# Minibinder variants against a HybE-family [NiFe] hydrogenase assembly chaperone

The target is a [NiFe] hydrogenase assembly chaperone of the HybE family, from Bradyrhizobium.

Target sequence: MTGSAPVPAADADAAAWGELLAGSYREIGERAMRDLPIYNEALGVEAVGFRSFNDTIVGIMVTPWFMNVVMPARAAAQATSTLRIRFPAGDIEFTLSEVGHMGRIASCSLFSPMFQFADMAAARATAEAALTELMLPADSEEAVRRREPATSPIDRRNFLRGALTERRG

Starting minibinder: SKFWREVIEILLNAENPKHRALGEKMLKKLEAGDSKETHMELLEMFTDYAQENDANEDELIFGIKDMIIHYYQQQ

In silico complex, binder last:
């Protein structure tokens, strides 16, 4: 049975994986995080923009205590604690960790803690903007015009966060 | 606790004197009383410090933030 406007199967799988991961973080939040001073009670857990990317999955996980770019860590069969992934915007370094029954996850932190976000709409809008910036090719006319010369992988990560918080100066 | 002593030790050995100063304040707090309430105060101290010091440009602070989040997620 087909819908009138089906998403590609790979993107549907990515969205489903993101929802499963969000469920794991909701369980972690209820069990371990909700009573900590880093927990923003105005927020919940939401998987944002999970999609297929280079034979894998990428999306942004919003929680009351972090906003992270996340990917499954299948390529992390190597015994390392970090992983560098090339995106259109540049190379991004991810940290590897175990998340409940989801296994090994690659994460790159955009925000933690999350107290600048008054509600999920604000957090979601920022997450969507981050995905747009991540997928904006570094050599595009717009990206070249806007960005500073990058000198390190940290500069690429800070650029992405800077674009998301430009109003603060 | 053993976790918070590890965090403090990392800060005390940092090249950045501001990080070392935070480590000293946190150590003093921990040595005055190693309780659940103290651990929450240590977490608050670090969180406030990290917000004011742009943790994402400082590799050590970024790393400690990830350690703390991961530690509590496993509890």
């Amino acid at each position: 049975m087909t819908g009138s406007a089906p998403v590609p199967a790979a993107d549907a799988d990515a969205a489903a994986w993101g929802e499963l991961l969000a469920g794991s973080y909701r369980e972690i939040g209820e069990r371990a995080m909700r009573d900590l001073p880093i927990y923003n009670e105005a927020l919940g857990v939401e998987a944002v923009g999970f999609r297929s990317f280079n034979d894998t999955i990428v999306g942004i996980m919003v929680t009351p205590w972090f906003m992270n770019v996340v990917m499954p860590a299948r390529a992390a069969a190597q015994a390392t604690s970090t992983l560098r992934i090339r995106f259109p915007a540049g190379d991004i370094e991810f940290t590897l960790s175990e998340v409940g029954h989801m296994g090994r996850i690659a994460s790159c932190s955009l925000f933690s803690p999350m107290f600048q976000f008054a509600d999920m709409a604000a957090a979601r809008a920022t997450a969507e903007a981050a995905l747009t910036e991540l997928m904006l090719p570094a050599d595009s006319e717009e990206a070249v015009r806007r960005r500073e010369p990058a000198t390190s992988p940290i500069d690429r990560r800070n650029f992405l966060r800077g674009a998301l918080t430009e109003r603060r100066g | 606790s053993k976790f918070w002593r590890e965090v403090i030790e990392i800060l005390l050995n940092a090249e950045n004197p501001k990080h070392r100063a935070l480590g000293e304040k946190m150590l003093k707090k921990l040595e005055a009383g190693d309780s659940k309430e103290t651990h929450m105060e240590l977490l608050e101290m670090f969180t406030d410090y990290a917000q004011e010091n742009d943790a994402n440009e400082d590799e050590l602070i970024f790393g400690i933030k990830d350690m703390i989040i991961h530690y509590y997620q496993q509890q």

Every structure and binding effect described here is computed, not measured in a laboratory.

1. The first variant puts arginine in place of Ile69 and arginine in place of Gln73, both on the binder's fourth helix. In the starting design, which is the first running best, Ile69 lightly touches the target's Ile38, Trp65 and Ser112. Gln73 packs against the target's Ile28 and Met33 and hydrogen-bonds to Trp65. Predicted affinity falls sharply, so the starting design is kept. The model finds no dependable placement for either arginine. Two added positive charges beside a largely nonpolar patch are a likely burden, though the pair cannot be separated.

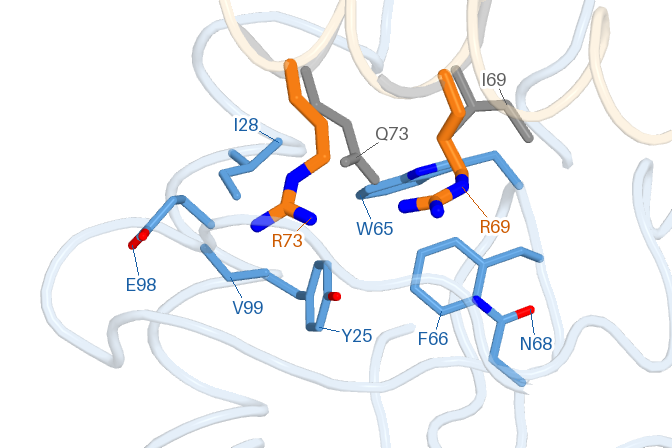
Arginine in place of Gln73 and Ile69, laid onto the earlier design's pose, with the old side chains gray, the new ones orange and target residues including Ile28, Trp65 and Phe66 blue. Dashes in these pictures mark polar contacts in a single prediction; the text counts only contacts that most of the models share.

2. This variant has glutamate in place of Asp66 and asparagine in place of Gln73, again on the fourth helix. Asp66 only grazes the target's Thr95, while Gln73 has the Ile28, Met33 and Trp65 contacts described above. The result is a large drop in predicted affinity, and the running best is unchanged. Neither new residue is placed reliably. Asparagine keeps the amide but is shorter, so it may reach the target less well.

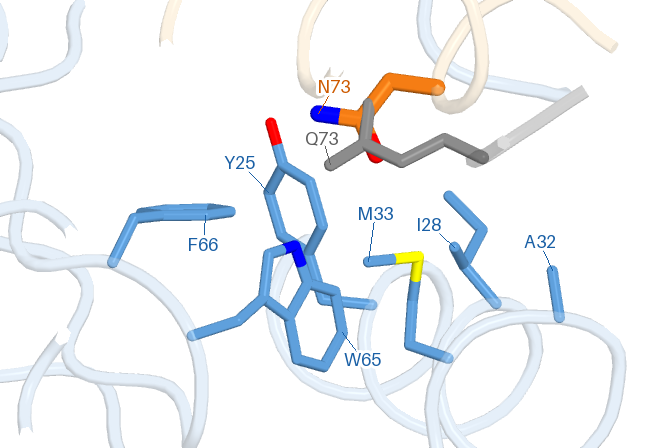
Asparagine in place of Gln73, near the target's Ile28, Met33, Trp65 and Phe66.

3. Here alanine replaces Glu57, in the loop before the fourth helix, and valine replaces Gln73. Glu57 makes slight contact with the target's Asn158; Gln73 still packs on Ile28 and Met33 and hydrogen-bonds to Trp65. Predicted affinity again falls by a large margin, and the running best stays. With no trustworthy position for either new side chain, the contacts cannot say which mutation does the harm.

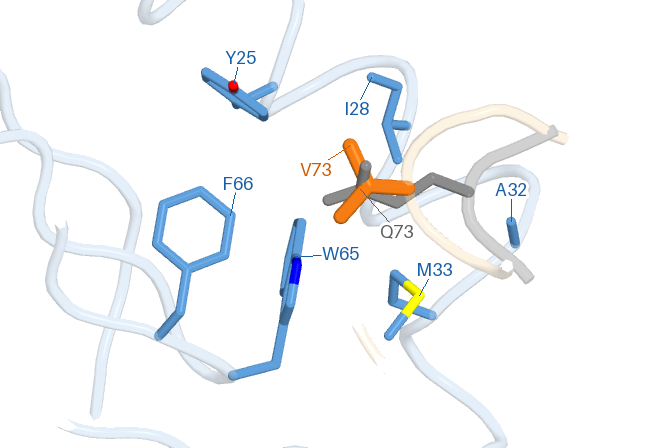
Valine in place of Gln73, near the target's Ile28, Met33, Trp65 and Phe66.

4. Threonine in place of Glu57 is combined with phenylalanine in place of Gln73. The old residues are the same two: a loop glutamate brushing the target's Asn158, and a helix glutamine in contact with Ile28, Met33 and Trp65. This variant is predicted to bind far more weakly than the running best, which is retained. Both new residues lack a settled position. Phenylalanine is bulkier than glutamine and may be hard to accommodate here, but that remains a guess.

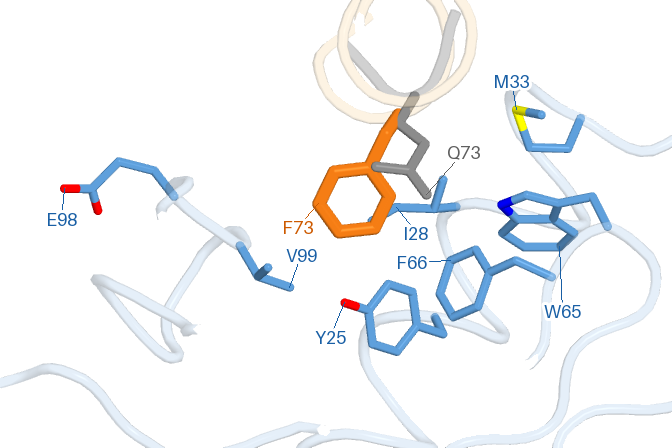
Phenylalanine in place of Gln73, near the target's Ile28, Met33, Trp65 and Phe66.

5. This variant carries serine in place of Asn56, in the loop, and asparagine in place of Gln75, at the binder's C-terminal end. Asn56 packs on the target's Arg161 and hydrogen-bonds to it; Gln75 lightly touches Arg31 and Ala32. Predicted affinity falls, though less steeply than in the variants above, and the running best holds. Ser56 keeps only a faint contact with Arg161, and Asn75 behaves much like its predecessor. Elsewhere, the binder's Lys65 gains a hydrogen bond to the backbone of Ser112, while Leu43 loses Leu36. Serine's smaller side chain probably explains the weaker contact at Arg161.

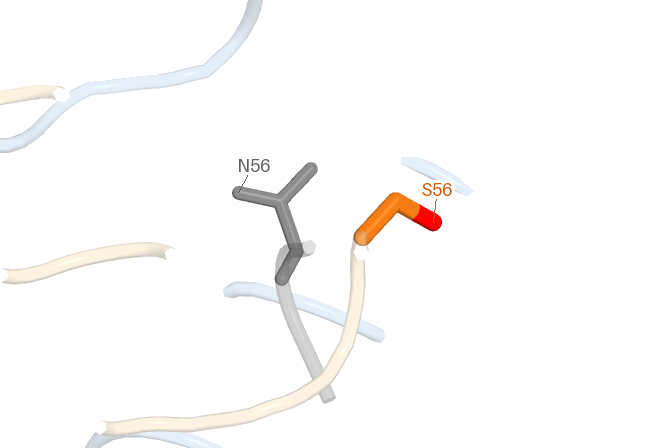
Serine in place of Asn56, with the old binder laid onto the new pose and no target residue close enough to be drawn.

6. Three mutations come together: tryptophan in place of Leu43 on the third helix, and serine in place of Phe62 and phenylalanine in place of Tyr72 on the fourth. Leu43 packs on the target's Leu36, Pro37 and Ile38, Phe62 on Ser109 and Arg157, and Tyr72 on Met33 and Leu36. There is a large fall in predicted affinity, so none of the three is carried forward. Trp43 loses Pro37, Ser62 has no lasting target contact, and Phe72 keeps both of its neighbors. The small, polar serine cannot replace the aromatic surface of Phe62, a plausible part of the loss.

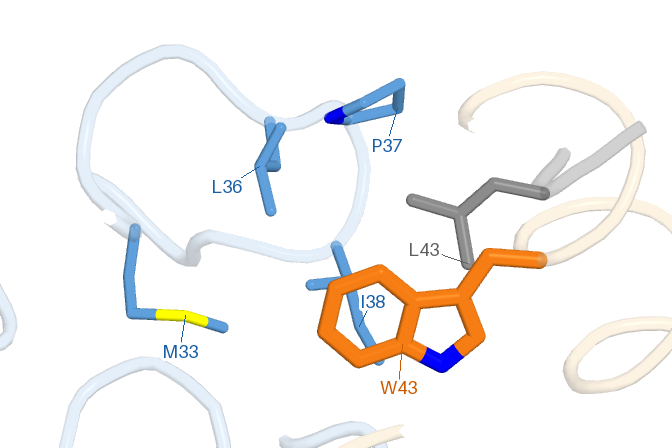
Tryptophan in place of Leu43, near the target's Met33, Leu36, Pro37 and Ile38.

7. Aspartate replaces Glu57, keeping the negative charge on a shorter side chain, and phenylalanine replaces Gln73. As before, Glu57 barely meets the target's Asn158, and Gln73 contacts Ile28, Met33 and Trp65. The prediction is much weaker binding, and the running best survives. Neither replacement has a reliable position, so the contacts leave the cause open.

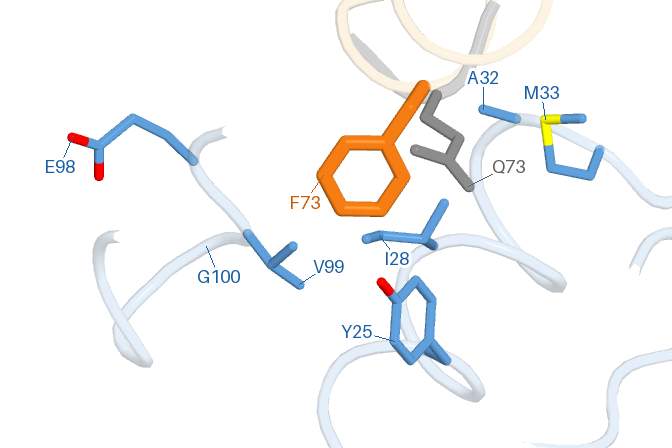
Phenylalanine in place of Gln73, laid onto the earlier design's pose near the target's Ile28, Ala32 and Met33.

8. The same aspartate in place of Glu57 is now paired with leucine in place of Gln73. The contacts at stake are again the slight one to the target's Asn158 and the fuller set at Ile28, Met33 and Trp65. Predicted affinity drops far below that of the running best, which remains in place. No dependable placement emerges for either residue, and nothing in the contacts isolates a reason.

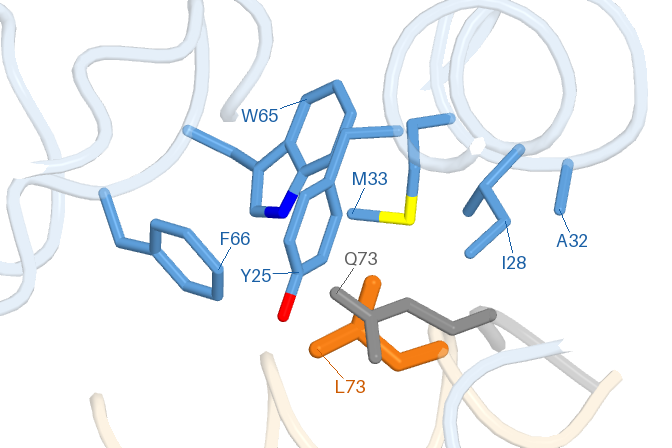
Leucine in place of Gln73, near the target's Ile28, Met33, Trp65 and Phe66.

9. Tyrosine replaces Asn56, tryptophan replaces Phe62 and valine replaces Gln73. The old residues respectively engage the target's Arg161; Ser109 and Arg157; and Ile28, Met33 and Trp65. The variant falls far short of the running best in predicted affinity, and all three mutations are dropped. The binder shifts on the target: Tyr56 moves to Pro113, Trp62 only skims Ser112, and Val73 packs on Ile28, Met33 and Trp65. The binder's Ile69 also gains Phe66. Valine's contacts look good, so the weakened contact at position 62 may matter more.

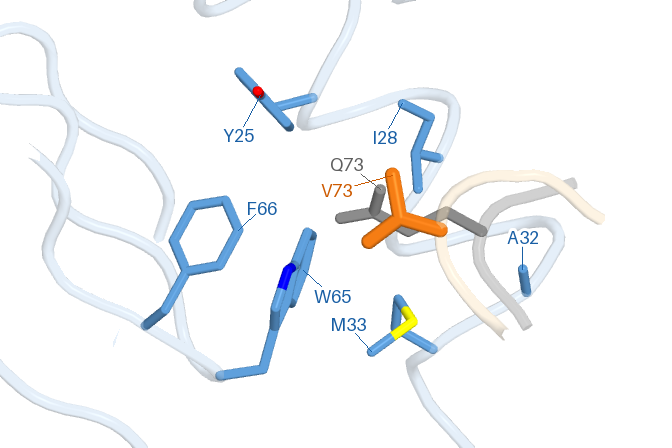
Valine in place of Gln73, near the target's Ile28, Met33, Trp65 and Phe66.

10. Arginine in place of Asp66 reverses a charge on the fourth helix, while tyrosine in place of Ile69 adds a larger, partly polar side chain. Asp66 grazes the target's Thr95; Ile69 lightly meets Ile38, Trp65 and Ser112. Predicted affinity falls heavily, and the running best is kept. Neither new residue is confidently positioned. Tyrosine's extra bulk is one possible problem, but the arginine may contribute as well.

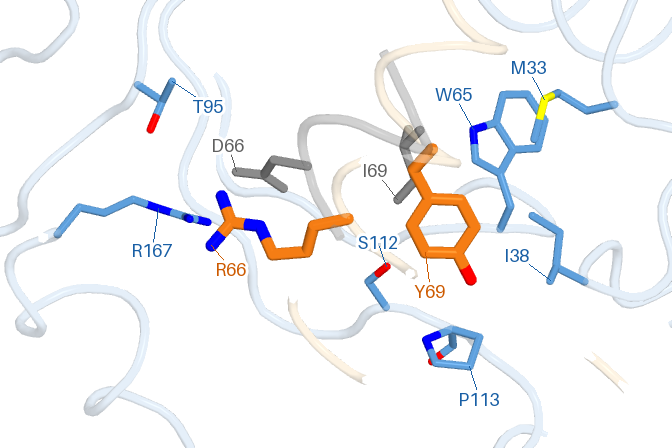
Tyrosine in place of Ile69 and arginine in place of Asp66, near the target's Ile38, Trp65, Thr95 and Ser112.

11. Glutamine replaces Thr47 on the third helix, alanine replaces Ile69 on the fourth, and serine replaces Gln75 near the C-terminus. Thr47 packs on the target's Ile38, Ile69 has its light contacts with Ile38, Trp65 and Ser112, and Gln75 touches Arg31 and Ala32. This too brings a large loss of predicted affinity, leaving the running best as it was. The binder shifts, yet Gln47 still packs on Ile38, Ser75 makes a backbone hydrogen bond to Arg31, and the binder's Met40 gains Pro37. Ala69 has only faint contacts; its smaller nonpolar surface may be a cost.

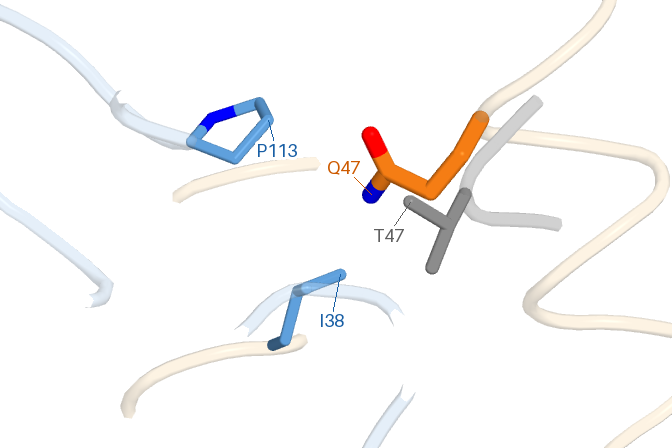
Glutamine in place of Thr47, near the target's Ile38 and Pro113.

12. Alanine in place of Leu43 is joined by histidine in place of Glu59, at the start of the fourth helix. Leu43 packs on the target's Leu36, Pro37 and Ile38, while Glu59 barely reaches Ile154. Predicted affinity plunges, and the running best stays. Ala43 retains only Pro37, His59 finds no steady partner, and the binder's Phe62 loses Arg157. Alanine's smaller nonpolar surface fits the lost contacts at position 43.

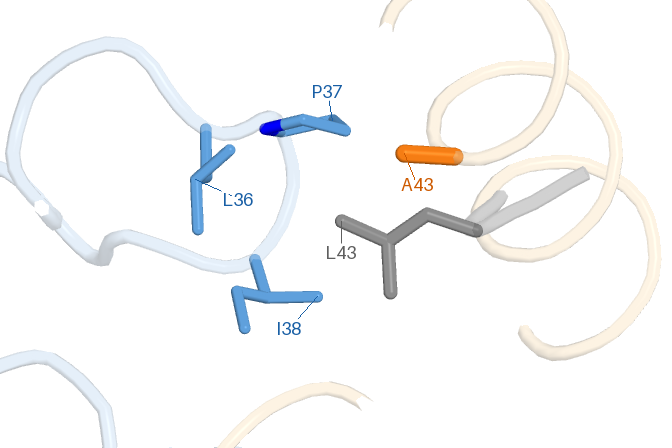
Alanine in place of Leu43, near the target's Leu36, Pro37 and Ile38.

13. This variant places histidine at Asn56 in the loop and tyrosine at His70 on the fourth helix. Asn56 packs on and hydrogen-bonds to the target's Arg161; His70 only brushes Ser97. Predicted affinity rises, and both mutations enter the running best. His56 has just light contacts with Asn158 and Arg161, whereas Tyr70 packs on Ser97. Phe62 gains Asn158 but loses Ser109, Lys65 exchanges packing on Ser112 for a hydrogen bond to its backbone, and Leu43 loses Leu36. Tyrosine's larger surface may help, but the pair is not separated.

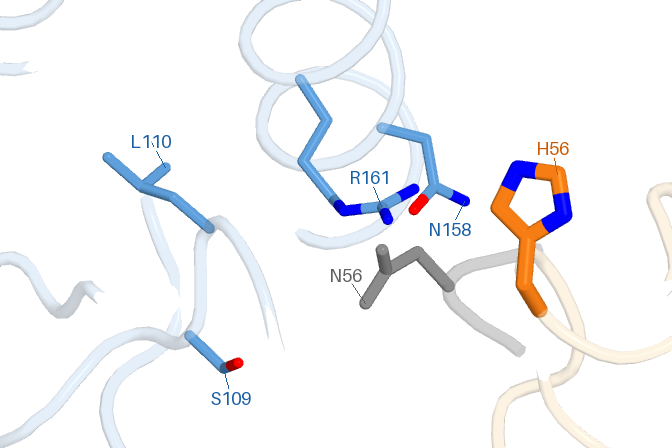
Histidine in place of Asn56, near the target's Ser109, Leu110, Asn158 and Arg161.

14. From this new running best, asparagine replaces Tyr70 and isoleucine replaces Gln73. Tyr70 packs on the target's Ser97; Gln73 contacts Ile28, Met33 and Trp65 and now also makes a backbone hydrogen bond to Arg31. Predicted affinity rises again, and both mutations are carried forward. Asn70 has no steady contact, and Ile73 packs only on Ile28. The binder shifts: Leu43 regains Leu36 but loses Ile38, Ala50 packs on Pro113, and Gln51 hydrogen-bonds to the backbone of Phe115. Phe62 loses Asn158 and Tyr72 loses Met33. The new contacts around Pro113 and Phe115 may offset those losses.

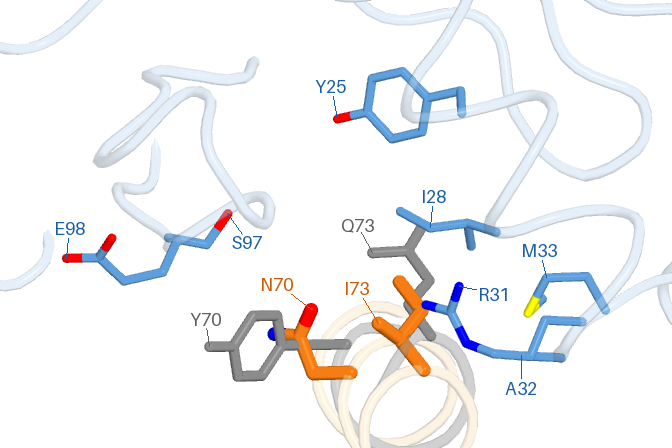
Isoleucine in place of Gln73 and asparagine in place of Tyr70, near the target's Ile28, Arg31, Met33 and Ser97.

15. Threonine replaces Leu43 on the third helix, and methionine replaces Ile73 on the fourth. In the running best, Leu43 packs on the target's Leu36 and Pro37, and Ile73 on Ile28. Predicted affinity falls sharply, so Leu43 and Ile73 are retained. Thr43 keeps only Pro37, while Met73 packs on Tyr25, Ile28, Met33, Trp65 and Phe66, with a backbone hydrogen bond to Arg31. However, the binder shifts, and Thr47, Ala50 and Gln51 all lose Pro113. Those losses may outweigh methionine's broader contact.

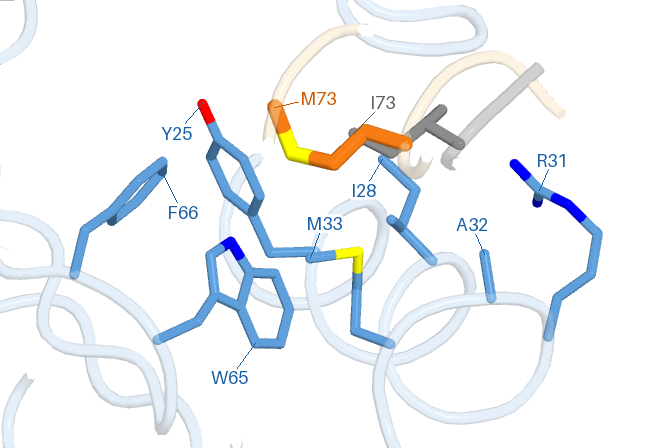
Methionine in place of Ile73, near the target's Tyr25, Ile28, Met33, Trp65 and Phe66.

16. Valine replaces Thr47 on the third helix, leucine replaces His56 in the loop, and phenylalanine replaces Lys65 on the fourth helix. Thr47 packs on the target's Ile38, Pro113 and Phe115, His56 barely touches Asp155, and Lys65 packs on Ser112 and hydrogen-bonds to Ser109. Predicted affinity rises, and all three mutations join the running best. After a shift in pose, Val47 packs on Pro37 and Phe115, Leu56 on Pro113, Phe115 and Gln116, and Phe65 on Ile38, Ser112 and Pro113. Met40 gains Pro37, Ile69 gains Ser112 and Ile73 gains Met33, while Ala50 and Gln51 lose Pro113 and Gln51 its hydrogen bond. The added nonpolar surface likely suits this patch, though the three contributions remain unseparated.

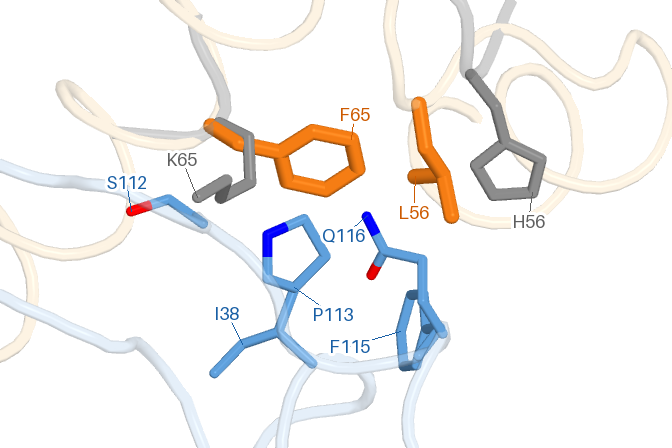
Leucine in place of His56 and phenylalanine in place of Lys65, with the old binder laid onto the new pose near the target's Ile38, Ser112, Pro113, Phe115 and Gln116.

This last variant is the best overall, with predicted affinity far above that of the starting design.

Final minibinder: SKFWREVIEILLNAENPKHRALGEKMLKKLEAGDSKETHMELLEMFVDYAQENDALEDELIFGIFDMIINYYIQQ

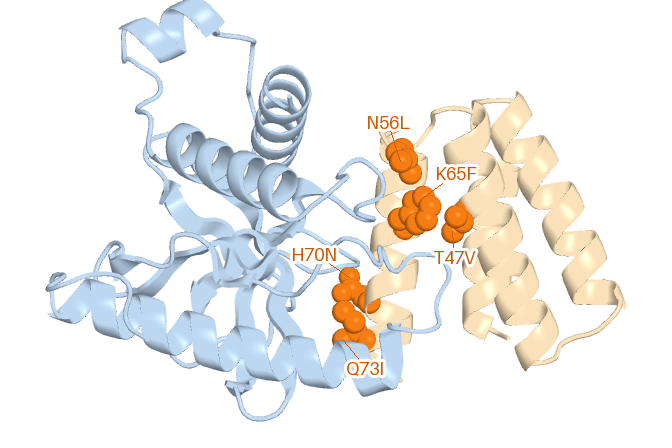
The whole final complex, with the target pale blue, the binder pale orange and the side chains that differ from the start shown as orange spheres.

## What this target wants from a binder

The predictions favor a mostly nonpolar face built from the binder's third and fourth helices and the loop between them. On the third helix, Met40, Leu43 and Val47 cover the target's Leu36, Pro37 and Phe115. Leucine is the safest choice at 43: variants with tryptophan, alanine or threonine there all fall sharply, though always alongside other mutations.

In the loop, Leu56 meets Pro113, Phe115 and Gln116. On the fourth helix, Phe62 and Phe65 cover the strand and loop around Ser109 to Pro113, and Ile69 and Ile73 fill the area near Ile28, Ile38, Trp65 and Phe66. Keeping phenylalanine at 62 and isoleucine at 69 is the cautious course, since every variant that changes either one falls sharply. Polar contacts still have a place at the edges, where Glu59 hydrogen-bonds to Asn158 and the backbone of Gln75 to Arg31.

Position 73 calls for care. Isoleucine appears in a favorable combination, but arginine, asparagine, valine, phenylalanine, leucine and methionine all appear in unfavorable ones, so being nonpolar is not enough. Position 70 gives no clear rule, because tyrosine and then asparagine each accompany a rise.

The predictions advise against arginine at 69 or 73, and against shrinking the nonpolar side chains at 43, 62 and 69. They also caution against judging a mutation by its own contacts alone, since a shift of the whole binder can cost more than one residue gains. As most mutations were tried in groups, these are preferences to test singly, not settled rules.